The target is a GyrI-like small molecule binding domain-containing protein from Enterococcus.

Target sequence: MEFSYQRVKKDDRAIIGVQGIGDVLTSEEWVPTLWFSLEEKLPDILEQLAIPEESIPCWGIMSDAKEWLSPWIDGEGLYLAGIDVPLQMTCPPGWHRSILPAMEYIVIRTTIPLVSEAVRFLFETVVPDEGIEIIGAIQEYYGPDYLPGEISLYAPINMG

Starting minibinder: MLSEEQMEAFREVLRPYRRAYNILERVFFYVYEDGERRGESPEEIEEVFRERFERIKKNLNEKQAKILDEMVERIMEVLSR

Every structure and binding outcome here comes from computation rather than experiment.

## Variant 1: methionine 7 to alanine

With methionine 7 changed to alanine, predicted binding improves over the starting design. The position lies in the binder's first helix, and neither side chain makes steady contact with the target, so the contacts don't explain the gain. Ala7 is carried forward.

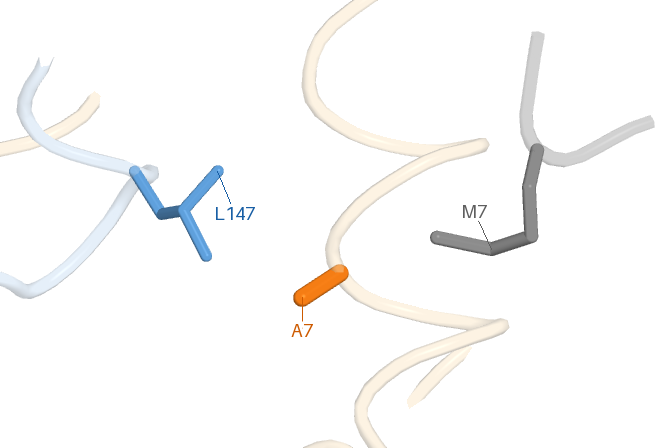
Methionine 7 to alanine near the target's Leu147, with the old binder laid onto the new pose, the old side chain gray, the new one orange and target residues blue. Each close-up shows one of several predicted models, with close polar atoms joined by dashes; the discussion ignores those that don't recur across predictions.

## Variant 2: isoleucine 23 to leucine, methionine 71 to isoleucine

This double variant is predicted to perform far worse than the best design so far. Binder Ile23, in helix 2, normally packs against the target's Pro32, Trp35 and Tyr142, while Met71, in helix 4, rests on the target's Phe36. Both replacements are hydrophobic, yet the binder no longer docks convincingly. This variant alone can't tell us which is responsible.

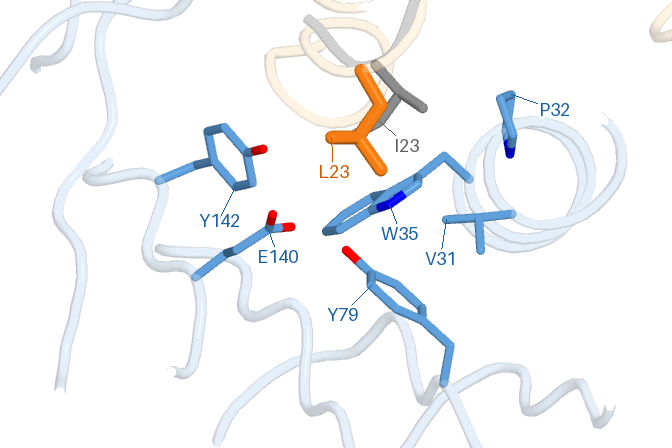
Isoleucine 23 to leucine, with target residues including Pro32, Trp35 and Tyr142.

## Variant 3: arginine 18 to phenylalanine, leucine 60 to tryptophan

These mutations are expected to leave the binder far less able to bind. Arg18, at the start of helix 2, only grazes the target's Glu39 and Glu53, whereas Leu60, in a loop, lies against the target's Thr33 and Phe36. With both aromatics in place, no reliable pose emerges. Tryptophan may be too bulky there, but we can't separate its effect from that of Phe18.

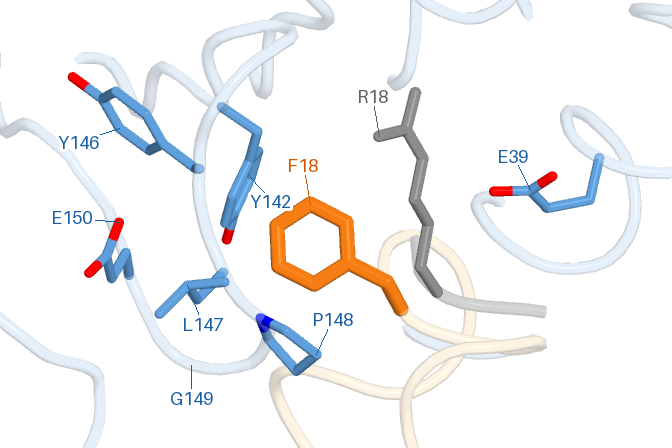
Arginine 18 to phenylalanine, with the target's Glu39, Tyr142 and Tyr146 through Glu150.

## Variant 4: isoleucine 23 to leucine

With this mutation alone, predicted binding deteriorates sharply relative to the best design so far. Leu23 still meets the target's Pro32 and Trp35 but loses Tyr142, and binder Phe29 slips off the target's Ile112. Leucine is the same size as isoleucine but branches farther from the backbone, so shape seems to matter here. This mutation could account for much of the loss in variant 2.

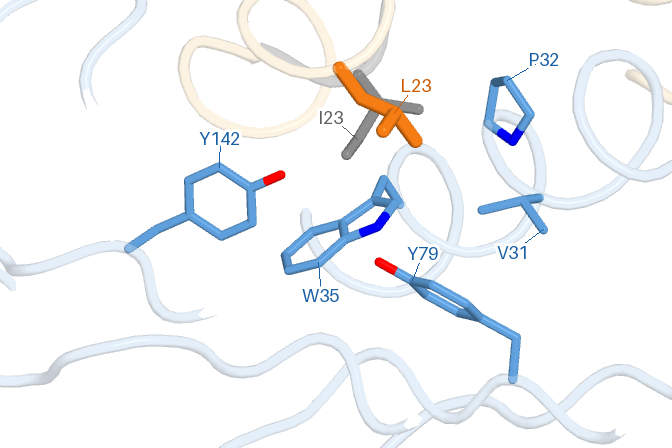
Isoleucine 23 to leucine, among the target's Val31, Pro32, Trp35, Tyr79 and Tyr142.

## Variant 5: alanine 20 to glutamate

Against the target, the glutamate variant performs far worse in the prediction than the best design so far. Ala20, early in helix 2, tucks against the target's Trp35 and Phe36, and its backbone hydrogen-bonds to the target's Glu39. Glu20 loses Trp35 and that bond, and puts a negative charge beside Glu39. Binder Arg19 also loses its backbone bond to Glu39, and Ile23 leaves the target's Tyr142. Both bulk and repulsion probably contribute.

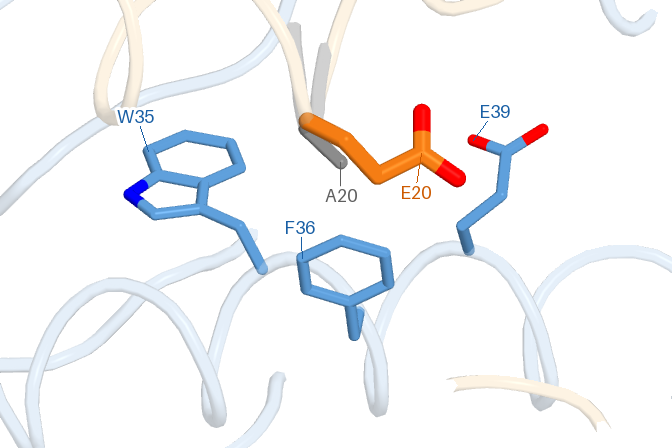
Alanine 20 to glutamate, beside the target's Trp35, Phe36 and Glu39.

## Variant 6: arginine 19 to alanine

Changing arginine 19 to alanine is predicted to leave the binder far less able to engage the target. From helix 2, Arg19 lies along the target's Trp35, Glu39, Leu42 and Cys58 and forms salt bridges with Glu39 and Glu53. Alanine offers neither the reach nor the charge, and the model finds no dependable binding pose. The arginine looks like an anchor.

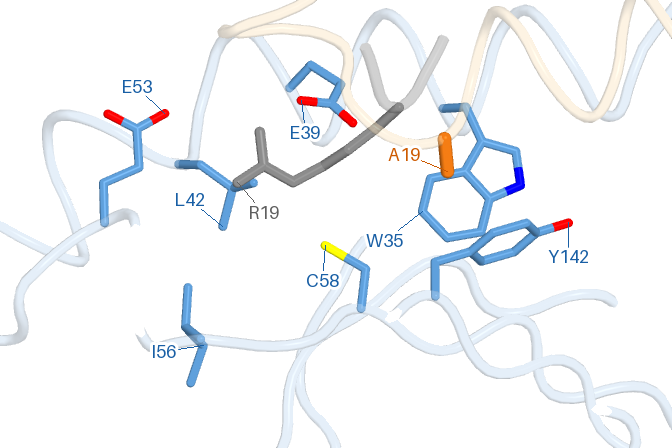
Arginine 19 to alanine, with target residues including Trp35, Glu39, Leu42, Glu53 and Cys58.

## Variant 7: phenylalanine 29 to isoleucine

With isoleucine at 29, modelled binding falls below that of the best design so far. Phe29, farther along helix 2, covers the target's Ile112 and Pro113, while Ile29 reaches only Pro113. A broad, flat ring may suit this nonpolar surface better than a branched side chain.

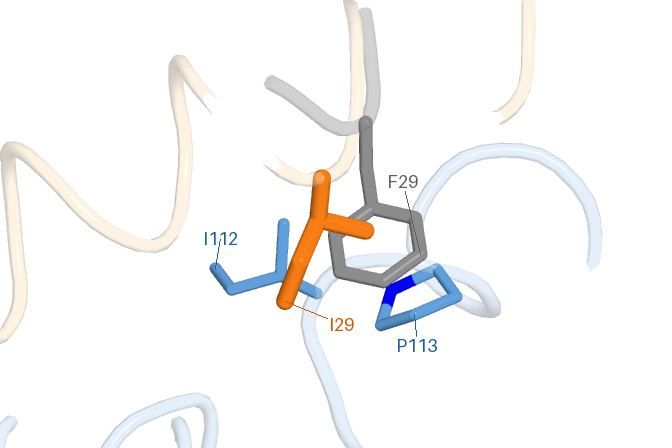
Phenylalanine 29 to isoleucine, next to the target's Ile112 and Pro113.

## Variant 8: leucine 68 to phenylalanine

This variant is computed to perform far worse than the best design so far. Leu68, in helix 4, is among the binder side chains surrounding the target's Phe36. Phe68 keeps that contact, but its neighbor Ile67 loses it, and binder Phe29 comes off the target's Ile112. I suspect the larger ring disturbs an already snug fit.

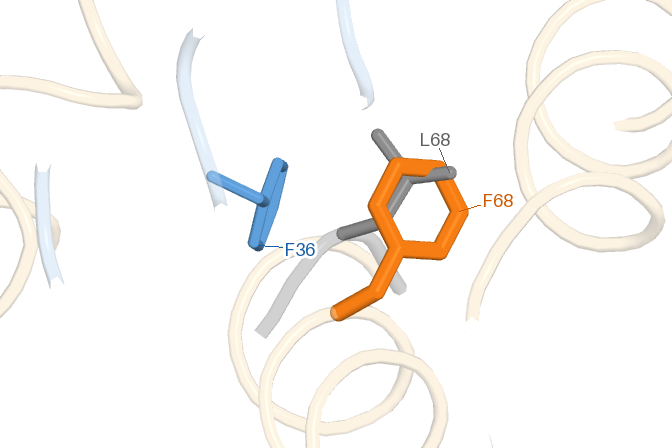
Leucine 68 to phenylalanine, beside the target's Phe36.

## Variant 9: phenylalanine 29 to aspartate

Aspartate at 29 is expected to leave the binder less able to bind. It retains the target's Pro113 but not Ile112. Elsewhere, binder Arg52 gains packing against the target's Glu28, and Arg19 loses the target's Leu42. A short, charged side chain is presumably a poor substitute for the ring, although the drop is of the same order as with isoleucine.

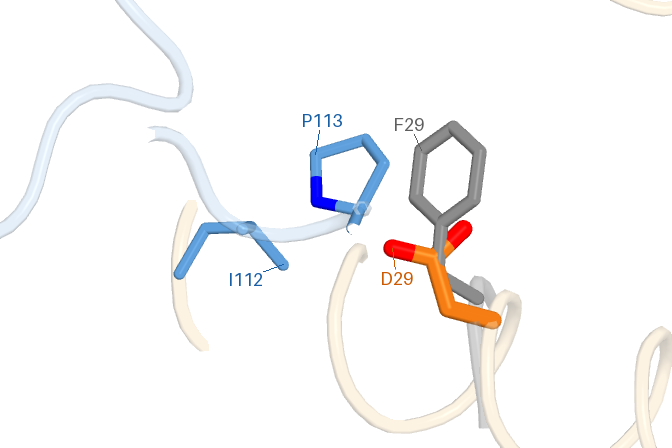
Phenylalanine 29 to aspartate, next to the target's Ile112 and Pro113.

## Variant 10: phenylalanine 10 to tyrosine, asparagine 22 to aspartate

With this pair, predicted binding improves on the best design so far. Phe10, in helix 1, had no steady target contact, whereas Tyr10 touches the target's Pro148. In helix 2, Asp22 keeps the hydrogen bond that asparagine made to the backbone of the target's Gly149 but gives up packing on Tyr142. Binder Arg52 gains packing on the target's Glu28, while Arg19 loses the target's Leu42 and its salt bridge to Glu53.

Tyrosine against proline is a favorable pairing, and aspartate accepts backbone hydrogen bonds well, but neither mutation can be credited alone. Both are carried forward.

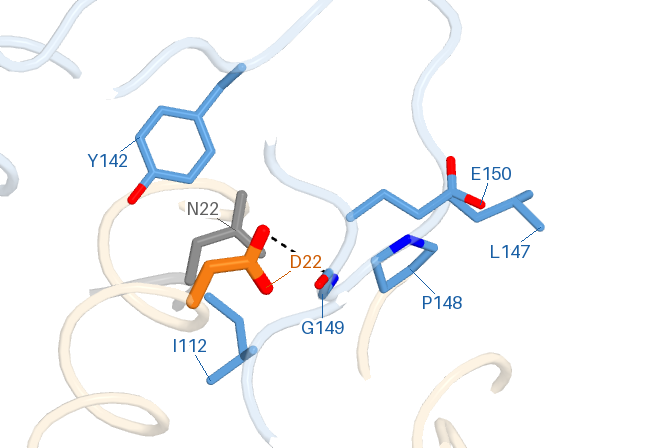
Asparagine 22 to aspartate, with target residues including Tyr142, Pro148 and Gly149.

## Variant 11: arginine 19 to lysine

The lysine variant is predicted to perform far worse than the best design so far. Lys19 keeps the packing on the target's Trp35, Glu39 and Cys58 and the backbone bond to Glu39, and even adds Tyr142, but the salt bridge to Glu39 is gone. Binder Tyr17 and Leu68 lose packing on the target's Glu39 and Phe36, respectively, though Arg18 gains a hydrogen bond to the backbone of the target's Tyr146. Positive charge alone seems insufficient, and the site probably needs arginine's flat guanidinium group.

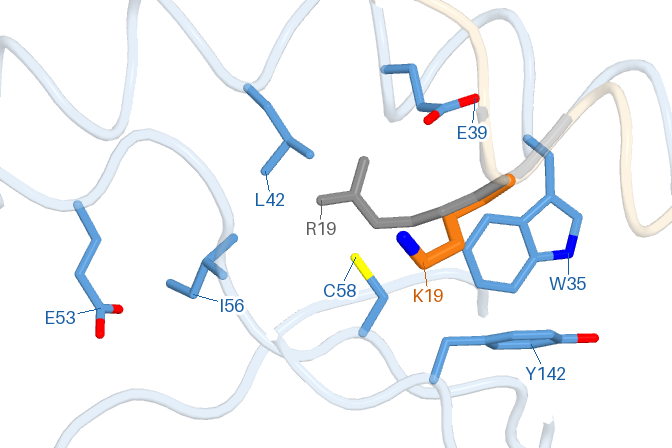
Arginine 19 to lysine, with target residues including Trp35, Glu39, Cys58 and Tyr142.

## Variant 12: alanine 20 to isoleucine

Isoleucine at 20 is expected to leave the binder far less able to bind. It touches the target's Phe36 and Glu39 but not Trp35, which binder Arg19 also loses. The backbone hydrogen bonds from binder residues 18, 19 and 20 to Glu39 all disappear. Since an uncharged residue fares as badly as glutamate, size is the likely common problem: alanine lets the start of the helix get close enough for Glu39 to cap it.

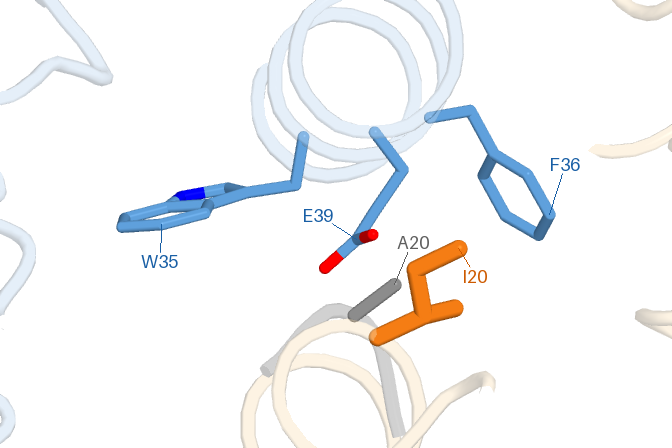
Alanine 20 to isoleucine, beside the target's Trp35, Phe36 and Glu39.

## Variant 13: arginine 26 to leucine

With leucine at 26, computed binding improves relative to the best design so far. Arg26, in helix 2, packed against the target's Ile112 and Val115 and formed a salt bridge with Glu140. Leu26 keeps the packing without the bridge, and binder Arg19 gains contact with the target's Tyr142. Leucine plausibly suits these aliphatic neighbors better, and the salt bridge may not have repaid the cost of partly burying a charge. Leu26 is carried forward.

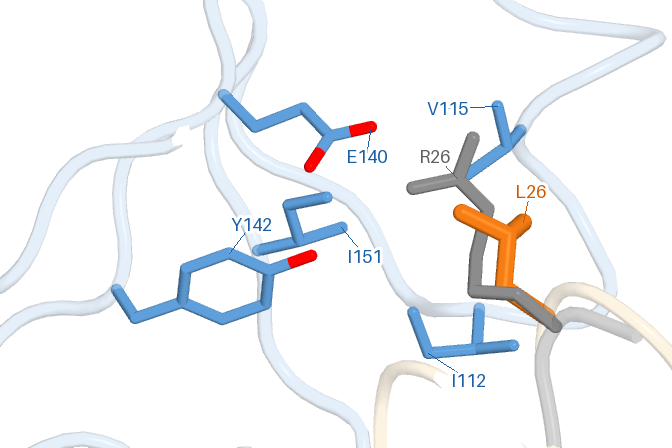
Arginine 26 to leucine, with target residues including Ile112, Val115 and Glu140.

## Variant 14: alanine 20 to glutamate

In this newer background, the glutamate variant is predicted to perform far worse than the best design so far. Glu20 again loses the target's Trp35 and the backbone bond to Glu39, and sits close to Glu39's like charge. This time binder Tyr17, in the preceding loop, loses its packing on the target's Phe36 and Glu39 and its hydrogen bond to Glu40. New contacts from binder Arg18 to the target's Tyr146 backbone, and from Asn59 to the target's Thr33, don't appear to compensate.

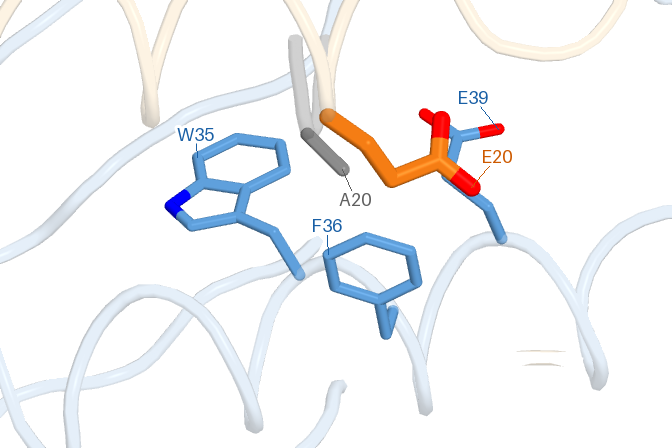
Alanine 20 to glutamate, with the target's Trp35, Phe36 and Glu39.

## Variant 15: glutamine 64 to arginine

This mutation is modelled as leaving the binder far less able to bind. Gln64, in helix 4, packs against the target's Phe36 and Glu40 and hydrogen-bonds to Glu40. Arginine might seem a natural partner for that glutamate, but the complex no longer settles into a credible arrangement. Perhaps the longer side chain doesn't fit beside Phe36.

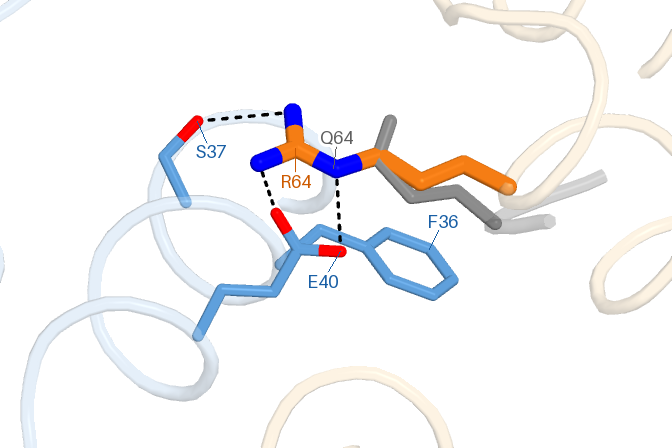
Glutamine 64 to arginine, near the target's Phe36, Ser37 and Glu40.

## Variant 16: isoleucine 23 to serine, phenylalanine 29 to isoleucine

With these mutations together, predicted binding deteriorates greatly against the best design so far. Ser23 keeps the target's Trp35 but loses Pro32 and Tyr142. Ile29 touches the target's Pro113, just as Phe29 does in this background. The visible loss is at 23, but that doesn't establish which mutation does the damage.

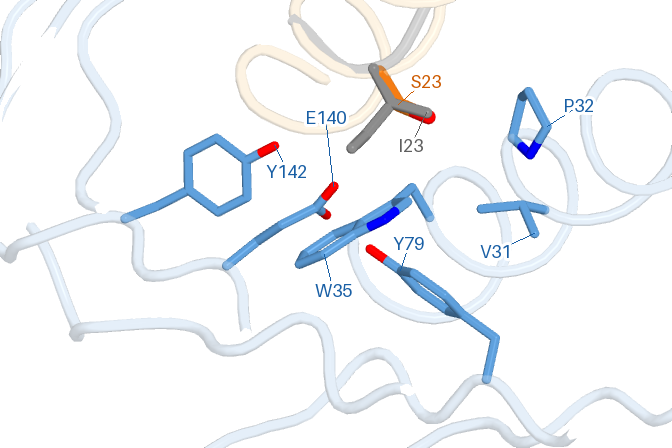
Isoleucine 23 to serine, with target residues including Pro32, Trp35 and Tyr142.

## Variant 17: phenylalanine 29 to isoleucine

On its own, this variant performs far worse in the prediction than the best design so far. Ile29 keeps the target's Pro113 and actually adds Ile112, so the contacts don't explain the drop. Isoleucine has now done worse both with and without Ile112, which suggests that something else matters, perhaps the ring's shape or its packing within the binder.

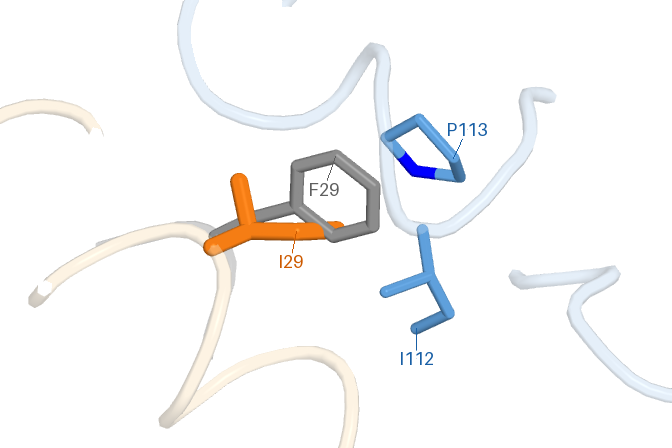
Phenylalanine 29 to isoleucine, with the target's Ile112 and Pro113.

## Variant 18: isoleucine 23 to serine

Serine alone at 23 is expected to leave the binder less able to bind, though the loss is milder than in variant 16. Ser23 again retains only the target's Trp35. Binder Tyr10, Arg18 and Asp22 pick up contacts with the target's Pro148, Tyr146 backbone and Tyr142, respectively, which may soften the loss. Serine probably leaves this hydrophobic site underfilled, while leucine, which cost more in its earlier background, may fit it awkwardly.

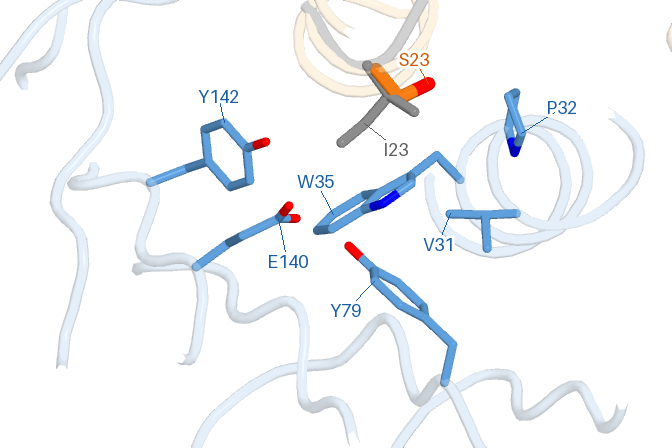
Isoleucine 23 to serine, among target residues including Val31, Pro32, Trp35 and Tyr142.

## What the target wants

The best design overall is variant 13, which is predicted to bind far better than the starting design, with a confidently modelled interface. It carries methionine 7 to alanine, phenylalanine 10 to tyrosine, asparagine 22 to aspartate and arginine 26 to leucine.

Final sequence: MLSEEQAEAYREVLRPYRRAYDILELVFFYVYEDGERRGESPEEIEEVFRERFERIKKNLNEKQAKILDEMVERIMEVLSR

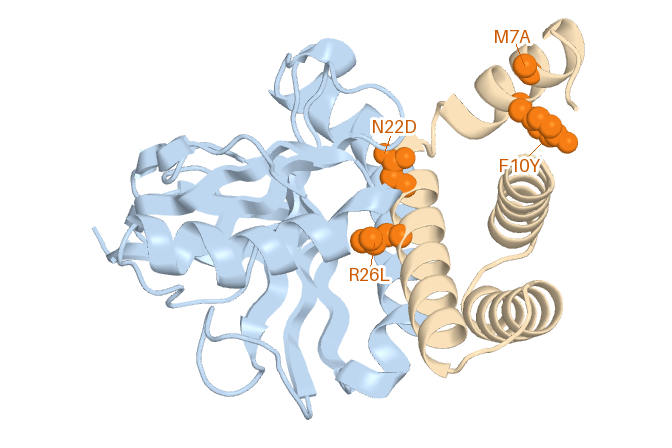
The final complex, with the target pale blue, the binder pale orange and the side chains that differ from the start as orange spheres.

The predictions favor a close fit around the target's Trp35, Phe36 and Glu39. On the binder, that means arginine at 19 to pair with Glu39, alanine at 20 so the backbone can reach the same glutamate, and isoleucine at 23 against Pro32, Trp35 and Tyr142. Binder Tyr17, Leu60, Gln64, Ile67, Leu68 and Met71 surround the target's Phe36, with Tyr17 and Gln64 also hydrogen-bonding to Glu40. Salt bridges from binder Arg52 and Arg55 to the target's Glu28 and Glu29 persist, but neither position was varied.

Toward the target's Ile112, Pro113 and Val115, the predictions favor leucine at binder position 26 and phenylalanine at 29. Ala7 helps for no evident reason, and Tyr10 and Asp22 are supported only as a pair, with Tyr10's contact absent from the final model.

They disfavor larger side chains at binder positions 20, 64 and 68, the loss of the ring at 29, and even conservative swaps such as lysine at 19 or leucine at 23. Shape seems to count for more here than simply matching the target's charges.